# Minibinder substitutions against a Halalkalicoccus DUF7344 protein

The target is a DUF7344 domain-containing protein from Halalkalicoccus, possibly just one domain of it.

Target sequence: MSTAGPWTLSLDAIFELLCRRRRRYALYALYRNGEAGMTLGELAERIREREAPDHEGTTEAIETALEERHLPKLIEAHVIDYDDRTDTVRYCGQPSLEKWIEHAEFEEGTRPEE

The site is mostly helical, with nonpolar residues (L11, F15, L18, C19, W100, A104) alongside polar and charged ones (D12, R20, R21, R24, H103, E107).

The binder is a 66-residue minibinder that faces the site with helices 2 and 3.

Starting design: MSEELKKKIEKYKKQLKELNNPDADFAIHAIAFVENEVKESGSSEEIEKFASEIVDSIYKVFKKAN

Computed backbone of the complex, before any changes:
Amino acid sequence: MSTAGPWTLSLDAIFELLCRRRRRYALYALYRNGEAGMTLGELAERIREREAPDHEGTTEAIETALEERHLPKLIEAHVIDYDDRTDTVRYCGQPSLEKWIEHAEFEEGTRPEE
Amino acid sequence: MSEELKKKIEKYKKQLKELNNPDADFAIHAIAFVENEVKESGSSEEIEKFASEIVDSIYKVFKKAN
Repeated sequence: MSTAGPWTLSLDAIFELLCRRRRRYALYALYRNGEAGMTLGELAERIREREAPDHEGTTEAIETALEERHLPKLIEAHVIDYDDRTDTVRYCGQPSLEKWIEHAEFEEGTRPEE
Repeated sequence: MSEELKKKIEKYKKQLKELNNPDADFAIHAIAFVENEVKESGSSEEIEKFASEIVDSIYKVFKKAN
């Protein structure tokens, strides 16, 4: 079992976390909310709202995808904490990833190329 | 910034643009951000080496994902 420190993500690990739009949207919502956290349902609804212009999905389907695909990767990287007893997801911090999240959200909200 | 790095960045952006999806768009923006940081730093061999490693990682990971 690897014991690599949570503050020392490789470049590949950082971009693996950022390579899916839904996972990026989850990170944007959680990073803005800070350590207060939100329920999985609240997170899924924020993601659904952000996806709505391009693609429609149900909050339920997004929750399932978060539980099965996205949260495990984020938890393994020590970026978020998930308490399944209270259904609460919280951003735990990763300094090198935070710089990417900040710039990513700004740039993805505006798409100047094309 | 070196011509080698410029050509690599141009190549990666073109190839990612051909994927025509939101994740590739994100990768293009991330590479452009790195490019701008190199230009503003007054570029050194160490800065360009680090920048080259970053854009390689972005390209590799996002291309595999798409």

All structures and binding outcomes here are computed, not measured. Each mutant is made from the running best, initially the starting design. Substituted residues are the binder's, and the residues they contact are the target's.

## 1. D25E, F26M, F62N

D25 has no steady contact. F26 rests on L18, R24 and A104, and F62 on F15, L18 and C19. Bearing these substitutions, the binder is predicted to bind much less strongly. No reliable pose emerges, perhaps because both aromatic rings over L18 are gone.

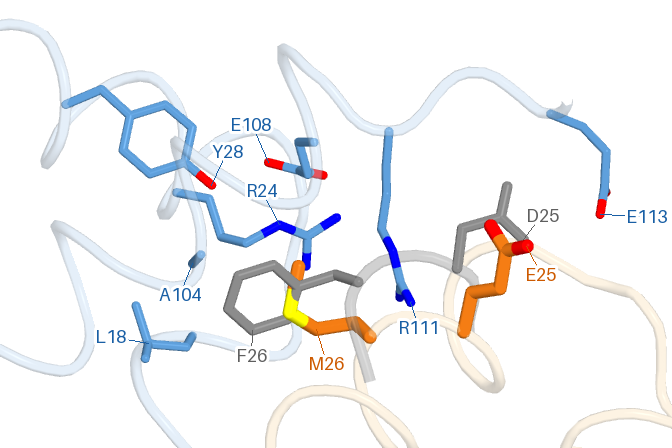
F26M and D25E near target L18, R24 and A104, with old side chains gray, new ones orange and target residues blue. In every panel, a dashed line is a polar contact in that particular model; the text goes by what most predictions agree on, which may be fewer bonds.

## 2. H29S, F33V, E53K

H29 lies against E107, F33 covers W100 and H103, and E53 grazes L11. The substitutions seem to diminish predicted affinity. S29 hardly reaches E107, V33 keeps only H103, and K53 still grazes L11. The shorter helix 2 side chains may give up packing without adding polar bonds in return.

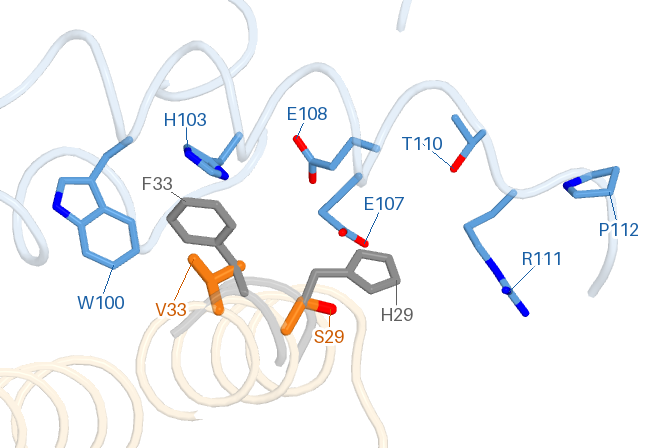
H29S and F33V near target W100, H103 and E107.

## 3. D23R, E53D, I54E

D23 touches R20, hydrogen-bonds to the R21 backbone and forms a salt bridge with R24. E53 brushes L11, while I54 packs against L11, F15 and W100. Carrying these changes, the design is probably a far weaker binder than the running best. Its placement is uncertain. Arginine at 23 likely repels the target's arginines, and glutamate at 54 brings charge to a nonpolar patch.

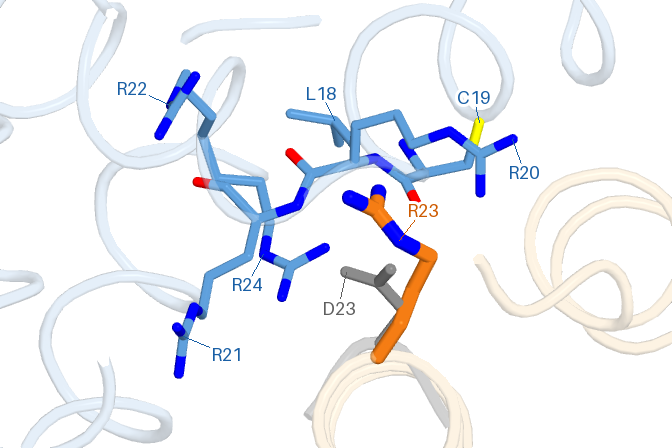
D23R, overlaid on the earlier pose, near target R20, R21 and R24.

## 4. F26A, I54F, S57P

F26 contacts L18, R24 and A104, and I54 contacts L11, F15 and W100. S57 sits against L11 and F15, hydrogen-bonding to D12 and the backbone of L11 and D12. Predicted binding worsens sharply, with no dependable pose. Proline lacks serine's hydroxyl and may distort helix 3, while alanine offers little of F26's surface.

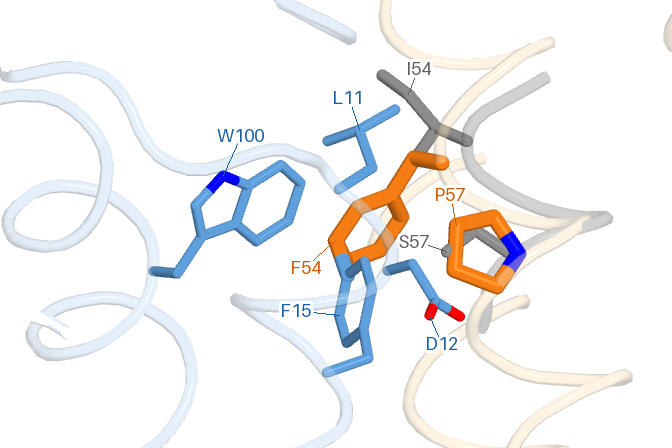
I54F and S57P near target L11, D12, F15 and W100.

## 5. I54S, I58W, V61M

I54, I58 and V61 all meet F15. I54 also reaches L11 and W100, and V61 reaches D12, E16 and C19. With these substitutions, the binder is expected to bind much less strongly. It has no settled position. One smaller, polar side chain and two larger ones plausibly spoil the fit around F15.

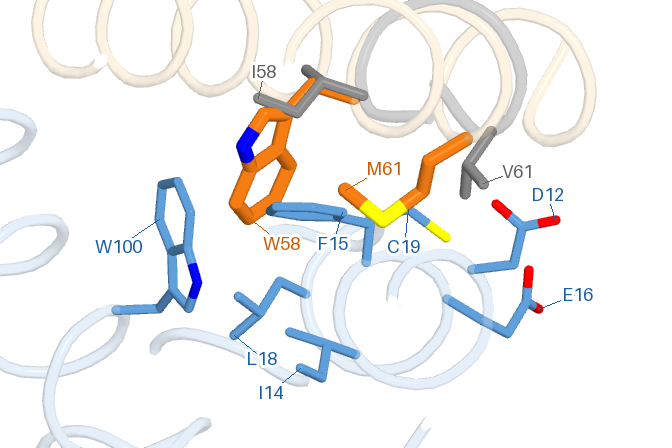
V61M and I58W, overlaid on the earlier pose, near target F15 and C19.

## 6. D23F, F33L, F62I

D23 bonds to R21 and R24, F33 lies on W100 and H103, and F62 covers F15, L18 and C19. The set seems to cut computed affinity greatly. No trustworthy complex forms. Phenylalanine cannot supply aspartate's polar bonds, though the two lost rings may also matter.

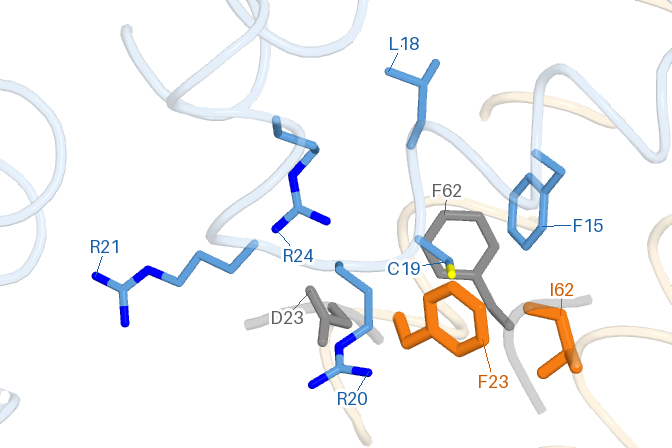
D23F and F62I near target F15, C19, R21 and R24.

## 7. D25N, E53K, F62R

D25 has no lasting partner, E53 skims L11, and F62 packs against F15, L18 and C19. This mutant is probably a much weaker binder than the running best.

The pose shifts. K53 gains a salt bridge with D12, but N25 and R62 hold no steady contact. Binder F26 now meets F15, and binder V34 and F50 replace I54 and S57 on L11. The new salt bridge apparently cannot make up for the disrupted packing.

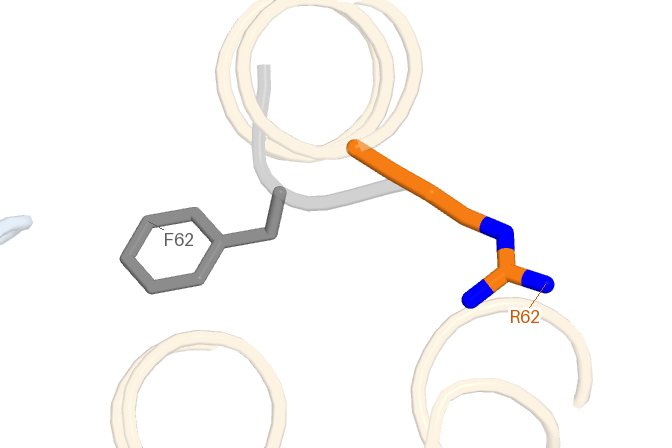
F62R, with the old binder overlaid on the new pose and no target residue close enough to draw.

## 8. F26N, V34R, A65T

F26 lies on L18, R24 and A104, and V34 grazes W100. A65, just past helix 3, touches C19 and hydrogen-bonds to R20 through its backbone. Modelled binding worsens greatly, and the pose is unresolved. Making all three side chains more polar may weaken their packing on nonpolar surface.

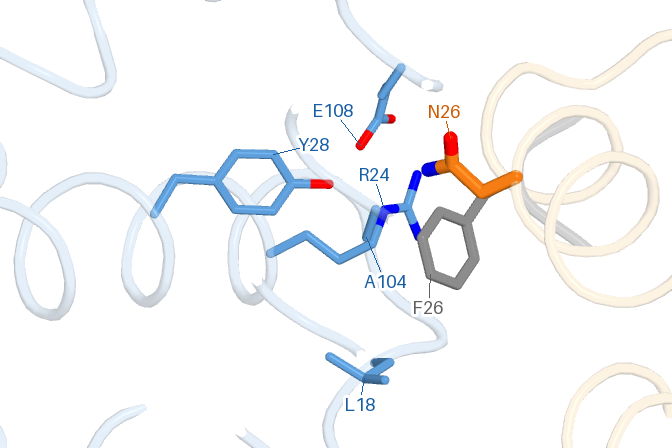
F26N, overlaid on the earlier pose, near target L18, R24 and A104.

## 9. F26W, F33T, F62M

F26 meets L18, R24 and A104; F33 meets W100 and H103; F62 meets F15, L18 and C19. Bearing these substitutions, the binder is predicted to hold the target far less strongly.

W26 trades A104 for F15, T33 has no steady contact, and M62 only brushes C19. Binder A65 also loses C19. The larger ring at 26 seems unable to offset the packing lost elsewhere.

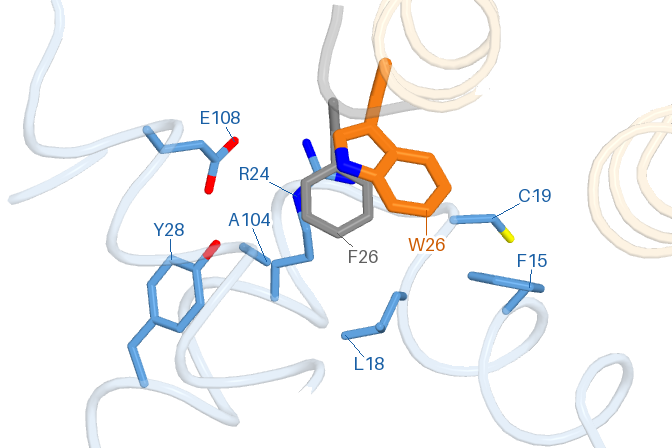
F26W near target F15, L18, R24 and A104.

## 10. K17E, D23N, F33L

K17, in helix 1, has no steady contact. D23 bonds to R21 and pairs with R24, and F33 covers W100 and H103. These changes seem to lower predicted affinity markedly.

E17 stays unengaged, and L33 keeps only H103. N23 hydrogen-bonds to R24 and the C19 and R21 backbones, but cannot form a salt bridge. This suggests that charge matters at 23, although the substitution is not tested alone.

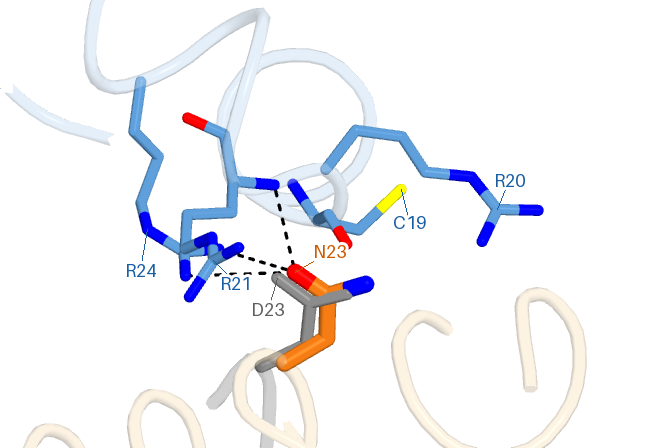
D23N near target C19, R20, R21 and R24.

## 11. D23Q, A65L, N66Y

D23 engages R20, R21 and R24, A65 contacts C19 and R20, and N66 skims R20. Carrying this set, the design is probably a far weaker binder than the running best. It cannot be placed reliably. Glutamine removes the charge facing R24, and the bulkier tail may fit poorly.

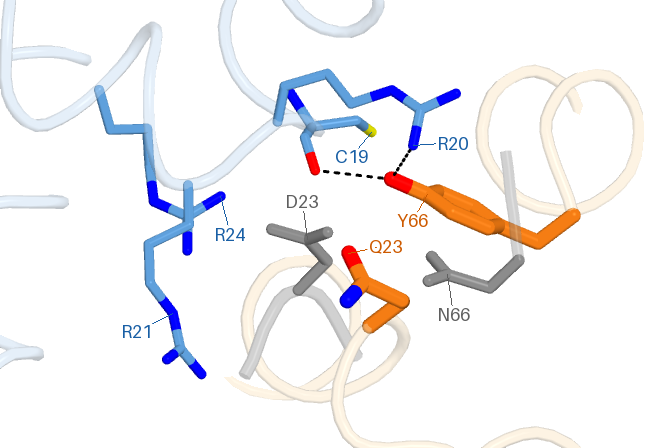
D23Q and N66Y near target R20, R21 and R24.

## 12. E53D, I54L, A65I

E53 brushes L11, I54 fits against L11, F15 and W100, and A65 meets C19 and R20. Computed binding worsens steeply, with no convincing pose. The contacts do not explain so large a loss from fairly conservative changes; side-chain shape at 54 or size at 65 may matter.

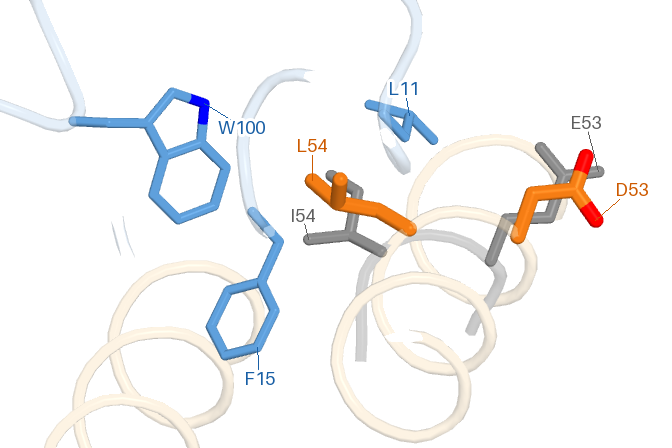
I54L and E53D near target L11, F15 and W100.

## 13. F26L, F33N, I58V

F26 rests on L18, R24 and A104, F33 on W100 and H103, and I58 on F15. With these substitutions, the binder is expected to bind much less strongly. Its position is undetermined. Leucine and valine remain nonpolar, but may be too small to preserve the packing.

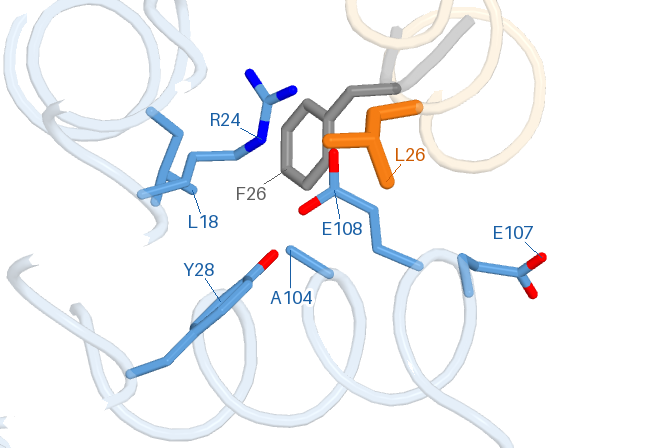
F26L near target L18, R24 and A104.

## 14. N20G, A30V, K60R

N20, in a loop, has no steady contact. A30 grazes W100, and K60 forms a salt bridge with D12. The substitutions seem to enhance predicted affinity, and this mutant becomes the running best.

V30 packs against W100, R60 keeps the salt bridge, and G20 makes no steady contact. Added nonpolar contact may help, as might glycine easing the loop's turn, but their effects cannot be separated.

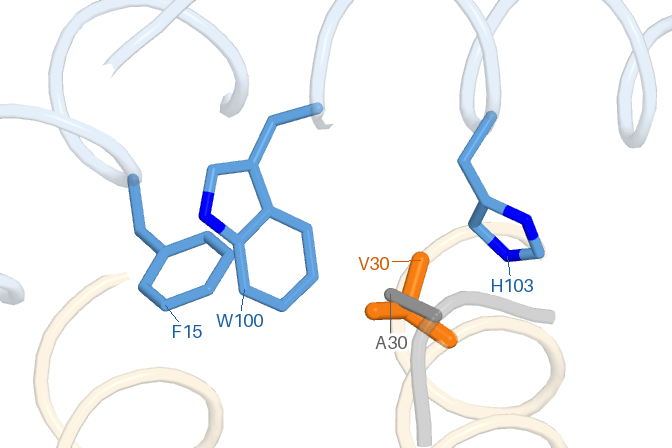
A30V near target F15, W100 and H103.

## 15. F33S, A65V, N66T

In the running best, F33 packs only on H103. A65 touches C19 and hydrogen-bonds to R20, which N66 grazes. Carrying these changes, the design is probably a stronger binder than the running best, and replaces it.

S33 hydrogen-bonds to H103 and E107. V65 packs on C19 and R20 without the backbone bond, and T66 still grazes R20. Binder D23 gains C19, while binder V30 loses W100 and V61 loses E16. A small hydroxyl may suit the polar edge, and valine may fill space beside C19 without excess bulk.

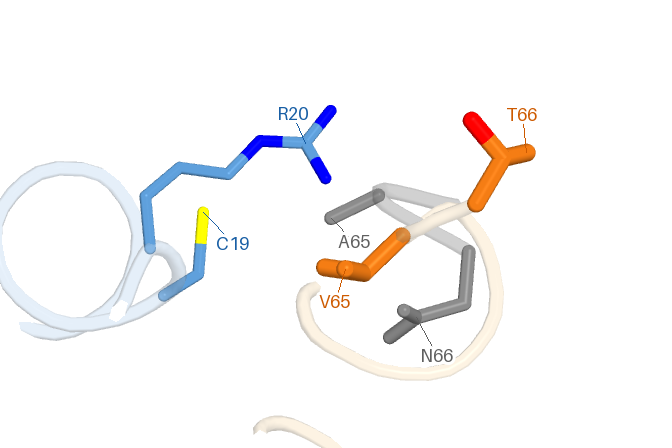
A65V and N66T near target C19 and R20.

## 16. D23E, E53W, S57K

D23 touches C19 and R20 and bonds to R21 and R24. E53 skims L11, and S57 hydrogen-bonds to L11 and D12. Predicted binding worsens greatly, leaving no reliable pose. Glutamate keeps the charge but may overreach, and lysine probably cannot fit where serine does.

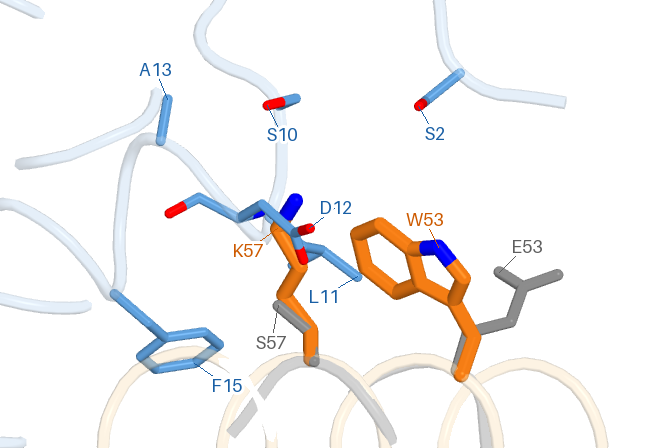
S57K and E53W, overlaid on the earlier pose, near target L11, D12 and F15.

## 17. H29V, S57K, T66N

H29 now lies against R111, S57 bonds to L11 and D12, and T66 brushes R20. Bearing these substitutions, the binder is predicted to bind far less strongly.

V29 meets E107, N66 has no steady contact, and K57 touches D12 without a salt bridge. Binder S33 loses its hydrogen bonds, and binder D23 loses C19. The loss of serine's bonds at both 57 and 33 likely contributes.

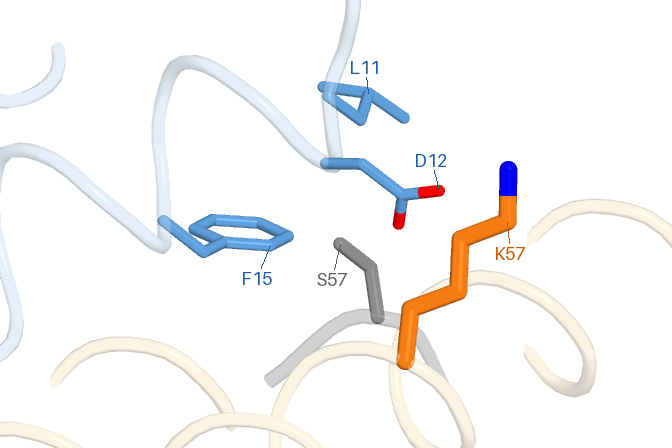
S57K near target L11, D12 and F15.

## What the target wants from a binder

The best design overall is mutant 15, carrying N20G, A30V, F33S, K60R, A65V and N66T. It has a confidently modelled interface and is predicted to bind far better than the starting design.

Final design: MSEELKKKIEKYKKQLKELGNPDADFAIHVIASVENEVKESGSSEEIEKFASEIVDSIYRVFKKVT

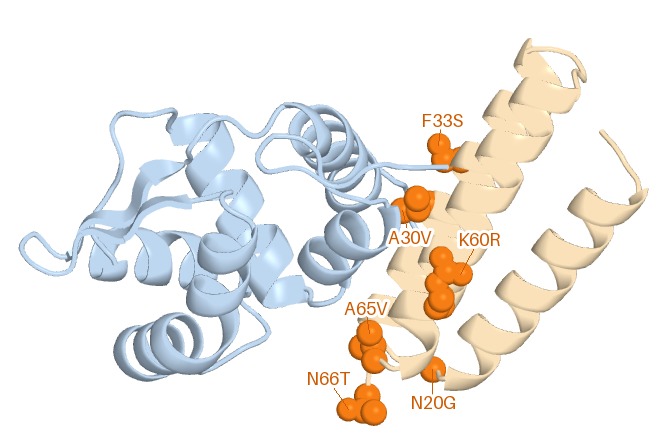
The final complex, with the target pale blue, the binder pale orange and side chains that differ from the start as orange spheres.

Every mutant combines substitutions, so preferences at single positions are inferred. The predictions favor nonpolar binder residues I54, I58, V61 and F62 around target F15, with F26 against target R24, A104 and E108. They also favor short polar side chains: binder D23 for target R21 and R24, S57 for L11 and D12, and S33 for H103 and E107. A positive charge at binder position 60 suits target D12, and valine at 65 suits C19 and R20.

The predictions argue against removing the charge at binder position 23, lengthening the side chain at 23 or 57, replacing the phenylalanines at 26 and 62, or putting polar residues into the packing around target F15.